# Mutating a minibinder against a PadR family regulator

The target is a PadR family transcriptional regulator from Bacillota.

Target sequence: MKSQMLKGVIEGVILKIIKDKETYGYEIVETLRLNGFYNMTESTVYPILQRLSKKGLIFSSKEKSKVGPKRKYYYITAKGEEYLLGFIEDFLELEENVRNILGVKNDNESR

Starting binder sequence: SEESEEERRAKRRPLARAAGEVFNKLQDSGGSMSPAEVLEEVQRIAAAAGVDPNELMELLKENHGEYASYFEAAQQ

This is the structural model for those sequences.
Amino acid sequence: MKSQMLKGVIEGVILKIIKDKETYGYEIVETLRLNGFYNMTESTVYPILQRLSKKGLIFSSKEKSKVGPKRKYYYITAKGEEYLLGFIEDFLELEENVRNILGVKNDNESR
Amino acid sequence: SEESEEERRAKRRPLARAAGEVFNKLQDSGGSMSPAEVLEEVQRIAAAAGVDPNELMELLKENHGEYASYFEAAQQ
């Protein structure tokens, strides 16, 4: 159940991370784990990055690093930004509709 | 040679985004763009982004090796 729910959301989350900061796979995994996605690993994230690239939503460039071999940095494309805006709208609508049926109040400082 | 990582990435950002734009146009065309049309788009997009069209073409080949022959034909 949880992994299937994550599957529908994780592409949009990763795309947002890349929009906010051009970065590489290890740092994406680290960001996900710091934000509560504890089961994410490089082996889980790289196939998702490959799909996003094949869809034209991100683009990669191998760039020098201070240590070790070149790193593959990811950049969001204009199509990726458009997709992300649609995802955000869809997610917010889904979240509200699900909460209404489940009878759950928004998690915030409302109380 | 003493550039920060962020300065280096800032120089690469326009190039990488221009490459994404070219790729998206090629993809949206469904493979119907001729090598001459691809070269024209590469040159137009590179000029708009202020990047070297040769570097743009090389980056495209790196990202999408399945199209490498197509991109090389466009450079002729």
């Amino acid at each position: 159940m949880k992994s299937q729910m994550l599957k529908g959301v994780i592409e949009g989350v990763i795309l947002k991370i890349i929009k906010d900061k051009e970065t590489y796979g290890y740092e994406i995994v680290e960001t996900l784990r710091l934000n509560g996605f504890y089961n994410m690993t490089e082996s889980t994230v790289y196939p998702i990055l490959q799909r996003l690239s094949k869809k034209g939503l991100i683009f990669s460039s191998k760039e020098k690093s201070k240590v070790g071999p070149k790193r593959k940095y990811y950049y969001i494309t204009a199509k990726g930004e458009e997709y992300l805006l649609g995802f955000i709208e869809d997610f917010l609508e889904l979240e509200e509709n699900v909460r209404n049926i489940l009878g759950v109040k928004n998690d915030n400082e409302s109380r | 040679s003493e550039e920060s990582e962020e300065e280096r990435r800032a120089k690469r950002r326009p190039l990488a985004r221009a490459a994404g734009e070219v790729f998206n146009k090629l993809q949206d065309s469904g493979g119907s763009m001729s090598p001459a049309e691809v070269l024209e788009e590469v040159q137009r997009i590179a000029a708009a982004a202020g990047v070297d069209p040769n570097e743009l073409m090389e980056l495209l080949k790196e990202n999408h090796g399945e199209y490498a022959s197509y991109f090389e034909a466009a450079q002729q």

Every structure and binding outcome here comes from computation rather than experiment.

## 1. p.Arg12Asn and p.Asn24Glu

Judged against the parent sequence, p.Arg12Asn with p.Asn24Glu lowers predicted binding. In the binder's helix 1, Arg12 hydrogen-bonds to target Ser61 and forms a salt bridge with target Glu63, while Asn24 rests against target Lys79. Asparagine cannot keep that salt bridge, but the variant has no reliable pose, and either mutation could be responsible.

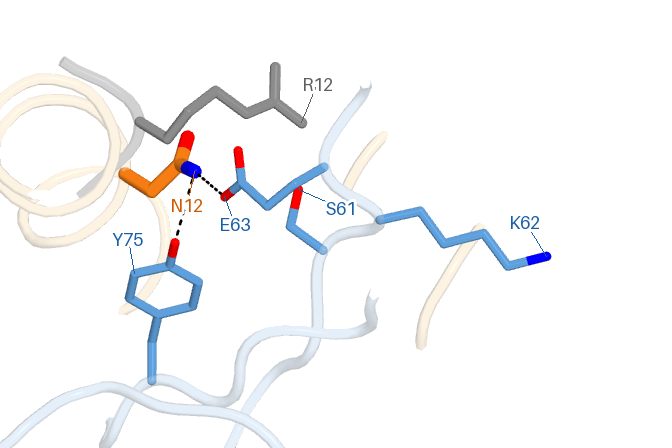
p.Arg12Asn near target Ser61, Glu63 and Tyr75, with the old side chain gray, the new one orange and target residues blue. Only one of the repeated predictions is pictured each time, with dashes for its possible hydrogen bonds; the text counts only contacts that most of the models share.

## 2. p.Gly20Leu and p.Asn63His

Pairing p.Gly20Leu with p.Asn63His signals a large loss of predicted affinity. Binder Gly20 only grazes target Phe59 and Thr77. Asn63, in the binder's helix 3, lies against that phenylalanine and hydrogen-bonds to target Ser60, including its backbone. Leucine may crowd the interface or histidine may spoil those bonds; the pose is too uncertain to tell.

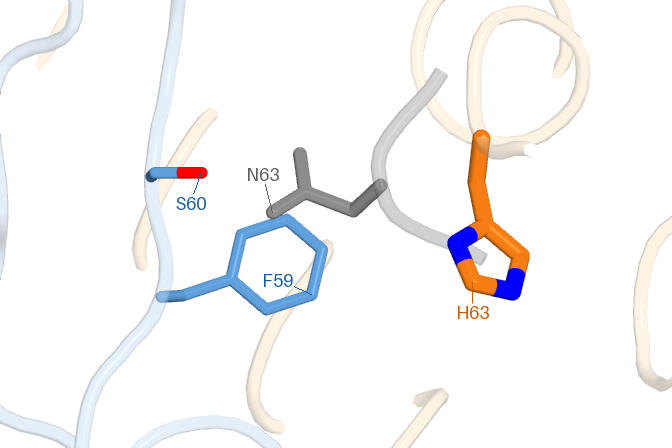
p.Asn63His near target Phe59 and Ser60, overlaid on the parent's pose.

## 3. p.Ala16Trp and p.Leu59Ala

The short version for p.Ala16Trp with p.Leu59Ala: weaker predicted binding. Binder Ala16 touches target Tyr75, and binder Leu59 covers target Phe59 and Ser61. No dependable pose emerges. Adding a large ring on one helix while trimming the other plausibly upsets a close fit.

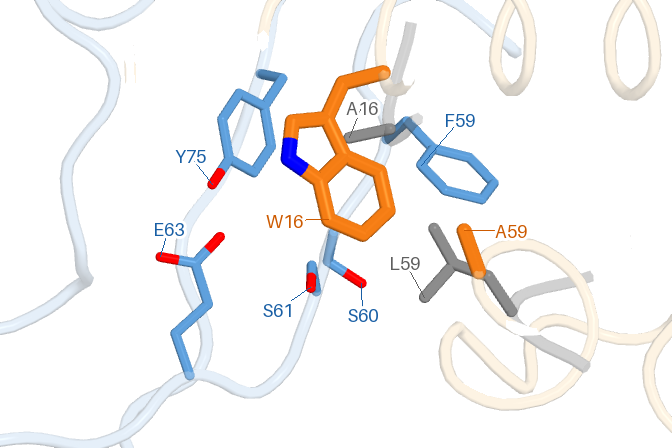
p.Ala16Trp and p.Leu59Ala near target Phe59, Ser61 and Tyr75.

## 4. p.Arg9Tyr and p.Arg17Ile

With p.Arg9Tyr and p.Arg17Ile, modelled binding deteriorates. Binder Arg9 lies along target Glu22, Tyr73 and Tyr75, hydrogen-bonding to Tyr73, and binder Arg17 forms a salt bridge with target Glu81. The variant cannot be placed with confidence, but removing positive charges beside these glutamates is a plausible cost.

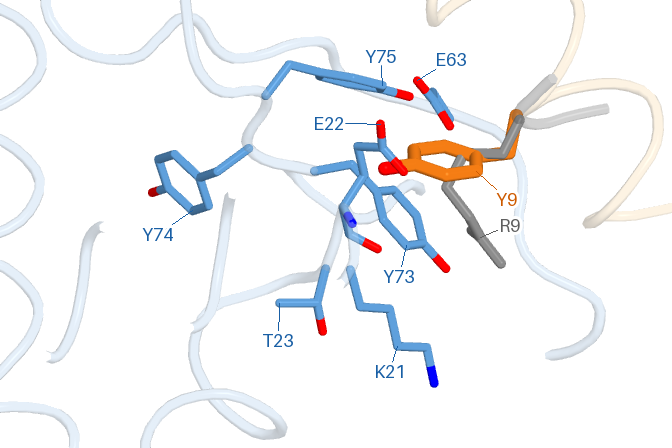
p.Arg9Tyr near target Glu22, Tyr73 and Tyr75, overlaid on the parent's pose.

## 5. p.Asn24Tyr and p.Asn63Gln

Against the target, the variant with p.Asn24Tyr and p.Asn63Gln is predicted to perform far worse than the parent sequence. Its pose is unresolved. Tyrosine adds bulk beside target Lys79, and glutamine, though it keeps the amide, may be too long to preserve the hydrogen bonds to target Ser60.

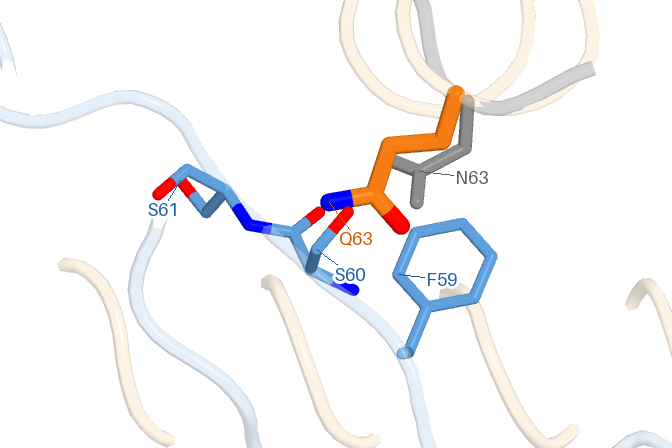
p.Asn63Gln near target Phe59, Ser60 and Ser61, overlaid on the parent's pose.

## 6. p.Arg13Ala

Compared with the parent sequence, p.Arg13Ala diminishes predicted binding. Binder Arg13, in helix 1, leans on target Glu22 and forms a salt bridge with it. Alanine has neither the reach nor the charge, and no convincing pose remains. As a lone mutation, it suggests that this arginine matters.

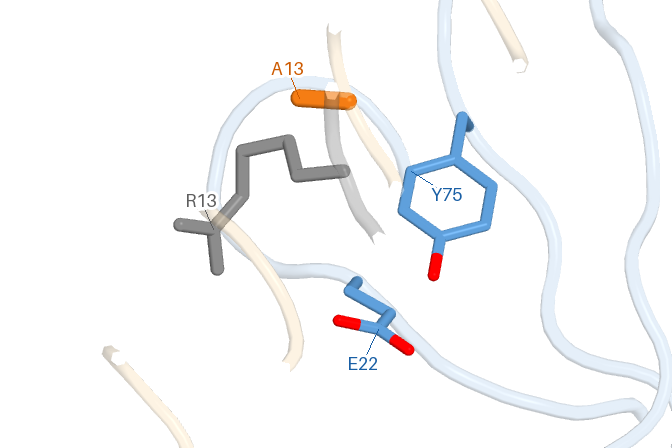
p.Arg13Ala near target Glu22 and Tyr75.

## 7. p.Arg8Thr

For p.Arg8Thr, the prediction is an affinity gain. Neither residue makes lasting contact with the target from this helix 1 position, but neighboring binder Arg9 gains a hydrogen bond to target Tyr75. The benefit may be indirect, perhaps from thinning a crowded run of positive charges. The mutation joins the parent sequence.

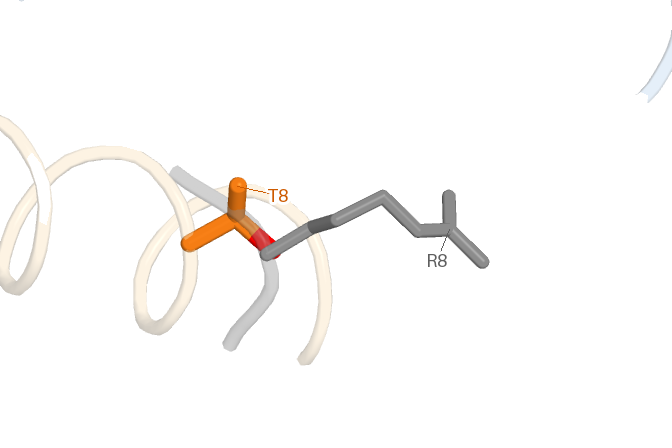
p.Arg8Thr, with no target residue close enough to draw.

## 8. p.Ala19Tyr and p.Leu59Tyr

The verdict on p.Ala19Tyr with p.Leu59Tyr: much weaker predicted binding. Binder Ala19 and Leu59 both press on target Phe59, from different helices. The variant finds no reliable pose, possibly because two added rings overfill the space around that phenylalanine.

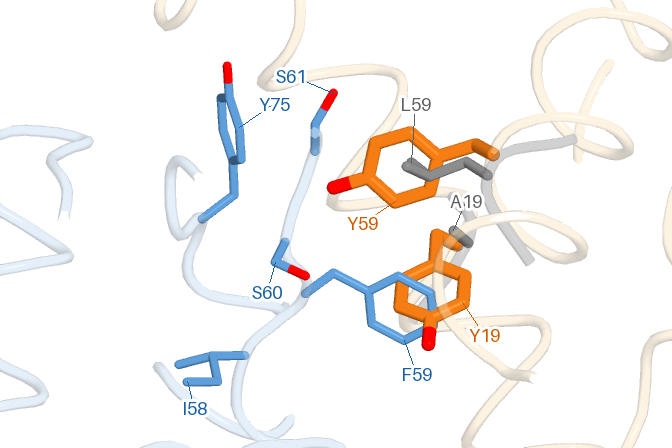
p.Ala19Tyr and p.Leu59Tyr near target Phe59, Ser61 and Tyr75, overlaid on the parent's pose.

## 9. p.Glu6Arg and p.Arg13Lys

With p.Glu6Arg and p.Arg13Lys, computed binding declines. Binder position 6 stays off the target, while Lys13 keeps the salt bridge to target Glu22 and packs against it and Tyr75.

Elsewhere, like charges draw together: binder Glu5 nears target Glu63, and binder Arg12 nears target Lys64. Binder Arg9 also loses its bond to target Tyr75, and binder Asn63 its packing on target Ser60. These shifts may explain the decline, though neither mutation can be singled out.

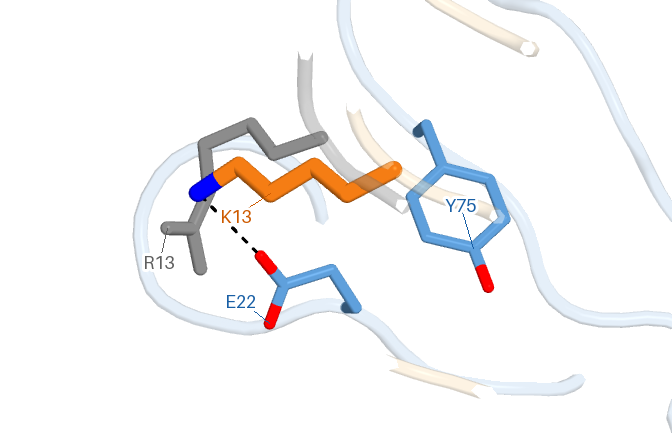
p.Arg13Lys near target Glu22 and Tyr75.

## 10. p.Leu59Asp

The p.Leu59Asp variant is expected to bind far worse than the parent sequence. It trades the binder's hydrophobic contact with target Phe59 and Ser61 for a short, charged side chain, and no trustworthy pose results. Burying a carboxylate against an aromatic ring is probably too costly.

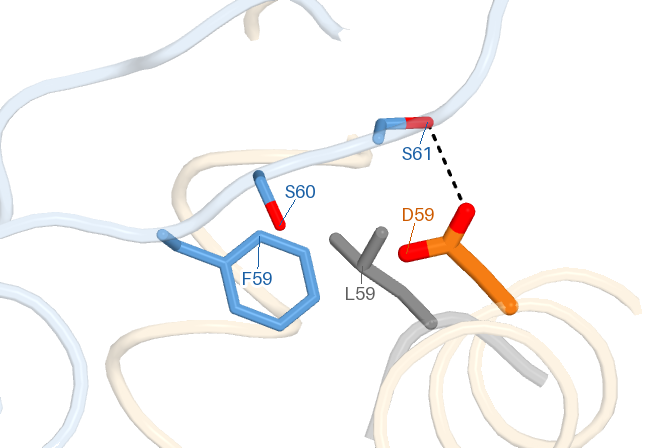
p.Leu59Asp near target Phe59, Ser60 and Ser61.

## 11. p.Ala16Met

Judged against the parent sequence, p.Ala16Met reduces predicted binding. Methionine reaches beyond target Tyr75 to Phe59 and Ser61. Binder Asn24 gains a hydrogen bond to the target's Gly56 backbone, and binder Asp28 a salt bridge to target Lys79.

However, binder Arg9 loses its bond to target Tyr75, Arg12 slips off the same ring, and Phe23 leaves target Gly56. The extra bulk seems to shift helix 1, so new contacts need not mean a better fit.

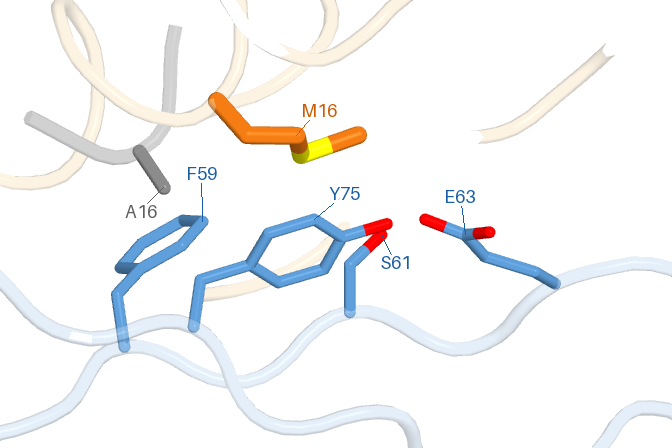
p.Ala16Met near target Phe59, Ser61 and Tyr75.

## 12. p.Ala19Lys and p.Leu59Phe

Combining p.Ala19Lys with p.Leu59Phe points to a steep drop in predicted affinity. Both binder residues flanking target Phe59 grow, and one acquires a charge. The pose is uncertain, but crowding would account for both this variant and the double tyrosine.

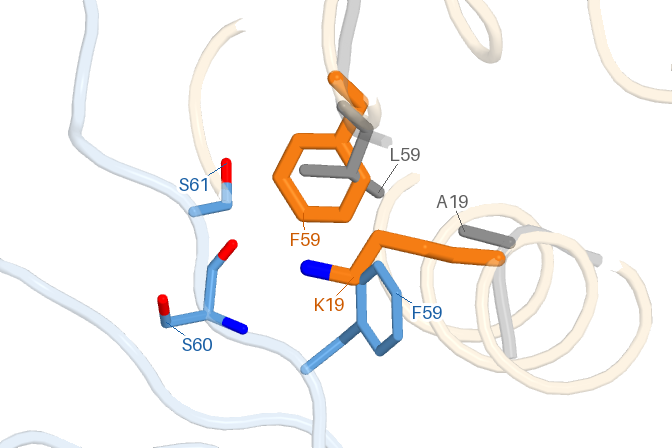
p.Ala19Lys and p.Leu59Phe near target Phe59, Ser60 and Ser61, overlaid on the parent's pose.

## 13. p.Phe23His and p.Gln27Lys

In brief, for p.Phe23His with p.Gln27Lys: better predicted binding. In the binder's helix 1, His23 keeps phenylalanine's contact with target Phe59 but releases Gly56. Lys27 lies against target Lys55, whereas glutamine hydrogen-bonded to the target's Lys54 backbone.

Binder Asn24 now packs on target Gly56 and bonds to its backbone, and binder Glu62 bonds to the backbone of target Lys62. The smaller ring may let the helix settle closer, though the credit cannot be divided. Both mutations are carried forward.

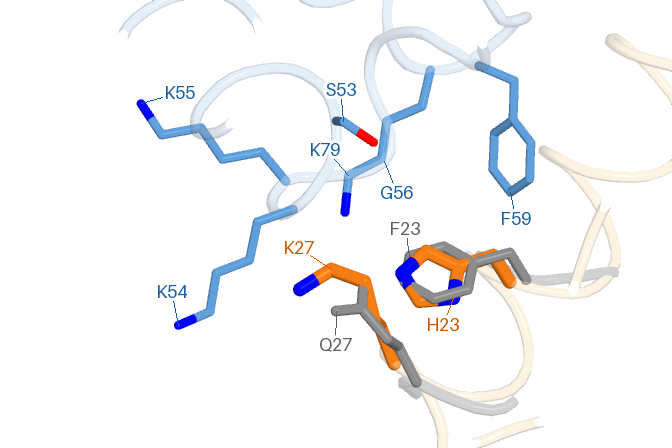
p.Phe23His and p.Gln27Lys near target Lys54, Lys55, Gly56 and Phe59.

## 14. p.Glu2Arg and p.Asn63Ser

With p.Glu2Arg and p.Asn63Ser, modelled binding deteriorates sharply, leaving no credible pose. Binder Glu2, in the N-terminal loop, only brushes target Lys66, which arginine could repel. Serine may be too short to reproduce binder Asn63's hydrogen bonds to target Ser60.

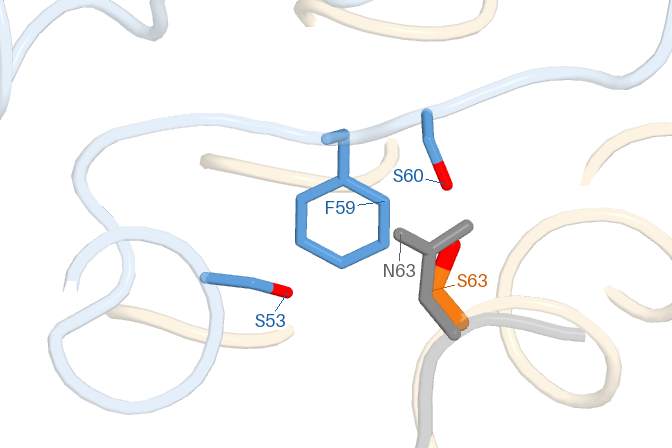
p.Asn63Ser near target Ser53, Phe59 and Ser60, overlaid on the parent's pose.

## 15. p.Glu2Leu

Against the target, the p.Glu2Leu variant is predicted to perform on a par with the parent sequence. The faint contact with target Lys66 disappears, and binder Lys27 picks up a bond to the target's Lys54 backbone. Glu2 appears to contribute little, and the parent stays unchanged.

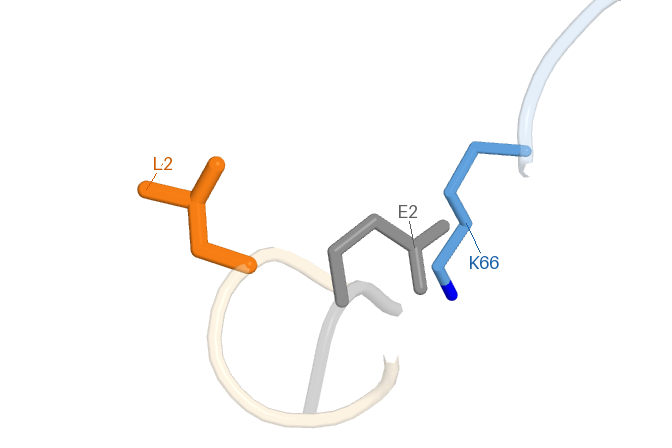
p.Glu2Leu near target Lys66.

## 16. p.Glu2His and p.Arg9Gln

Relative to the parent sequence, p.Glu2His with p.Arg9Gln greatly diminishes predicted binding. Binder His2 makes no lasting contact. Where Arg9 packed on target Tyr73, Gln9 touches both Tyr73 and Tyr75 and bonds to the target's Glu22 backbone. Binder Glu5 also gains a bond to Tyr73.

These contacts do not explain the loss. Since position 2 tolerates leucine, arginine's missing charge is a reasonable suspect.

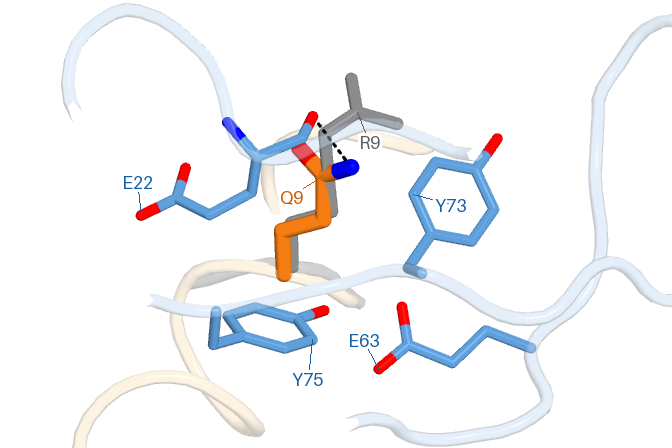
p.Arg9Gln near target Glu22, Tyr73 and Tyr75.

## 17. p.Arg12Asn and p.Leu59Met

For p.Arg12Asn with p.Leu59Met, the models indicate an affinity gain. Binder Asn12 keeps arginine's hydrogen bond to target Ser61 and its contact with Tyr75, and now hydrogen-bonds to target Glu63. Binder Met59 stays on target Phe59 but leaves Ser61.

A compact amide and a flexible hydrophobic chain may suit these target strands well. Yet p.Arg12Asn fared worse alongside p.Asn24Glu in an earlier parent, so its effect alone is unknown. Both mutations are kept.

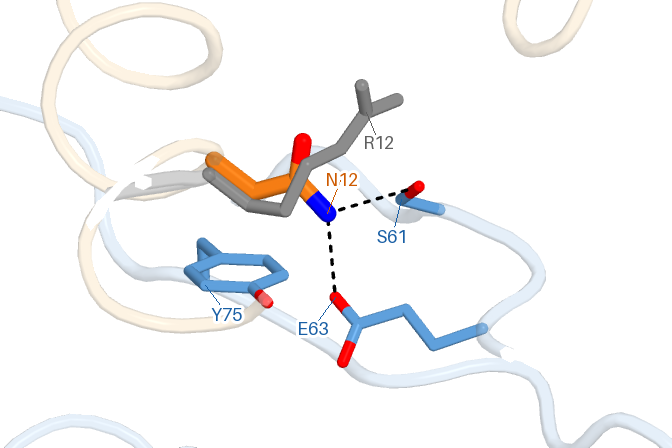
p.Arg12Asn near target Ser61, Glu63 and Tyr75.

## 18. p.Asn24Asp

The short version for p.Asn24Asp: no real change in predicted binding. Binder Asp24 stays against target Lys79 but loses asparagine's packing and backbone bond at target Gly56, while binder Lys27 leaves target Lys55. A negative charge near Lys79 might compensate, although no salt bridge appears. The parent keeps Asn24.

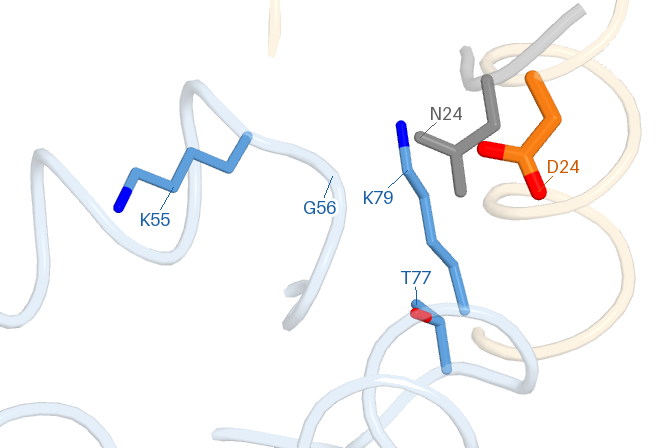
p.Asn24Asp near target Lys55, Gly56 and Lys79.

## What this target wants from a binder

The best design is variant 17, which carries p.Arg8Thr, p.Arg12Asn, p.Phe23His, p.Gln27Lys and p.Leu59Met. It is predicted to bind far better than the starting sequence, with a confidently modelled interface.

Final binder sequence: SEESEEETRAKNRPLARAAGEVHNKLKDSGGSMSPAEVLEEVQRIAAAAGVDPNELMEMLKENHGEYASYFEAAQQ

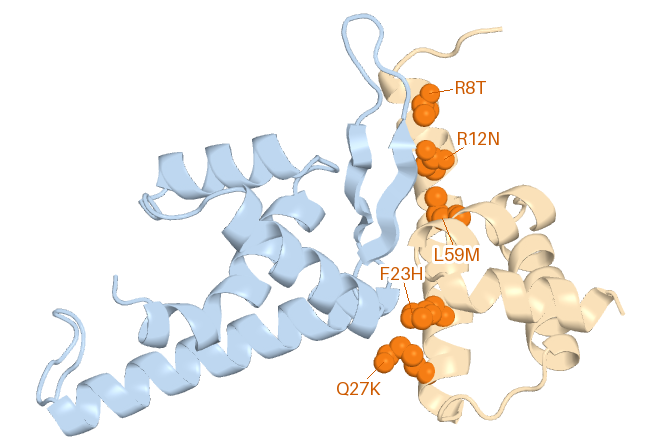
The final complex, with the target pale blue, the binder pale orange and the mutated side chains as orange spheres.

The predictions favor a snug enclosure of target Phe59, built from binder Ala19, His23, Met59, Leu60, Asn63 and His64. Position 59 does best with a hydrophobic, nonaromatic chain such as methionine or leucine. Small alanines suit position 19 and also position 16, which faces target Tyr75.

They also favor well-placed polar groups. Binder Asn63 bonds to target Ser60, and every replacement scores far worse, although each comes with a second mutation. Binder Asn12 links target Ser61 and Glu63, while Asn24 and Lys27 reach the target's backbone at Gly56 and Lys54. Arginines are preferred at binder position 13, opposite target Glu22, and probably at 9, against Tyr73 and Tyr75, and 17, opposite Glu81. Position 8 does better with threonine, which ends up against target Glu63.

The predictions argue against adding bulk at binder positions 16 and 19, putting a negative charge or an aromatic ring at 59, replacing Asn63, or stripping the arginines that face the target's glutamates.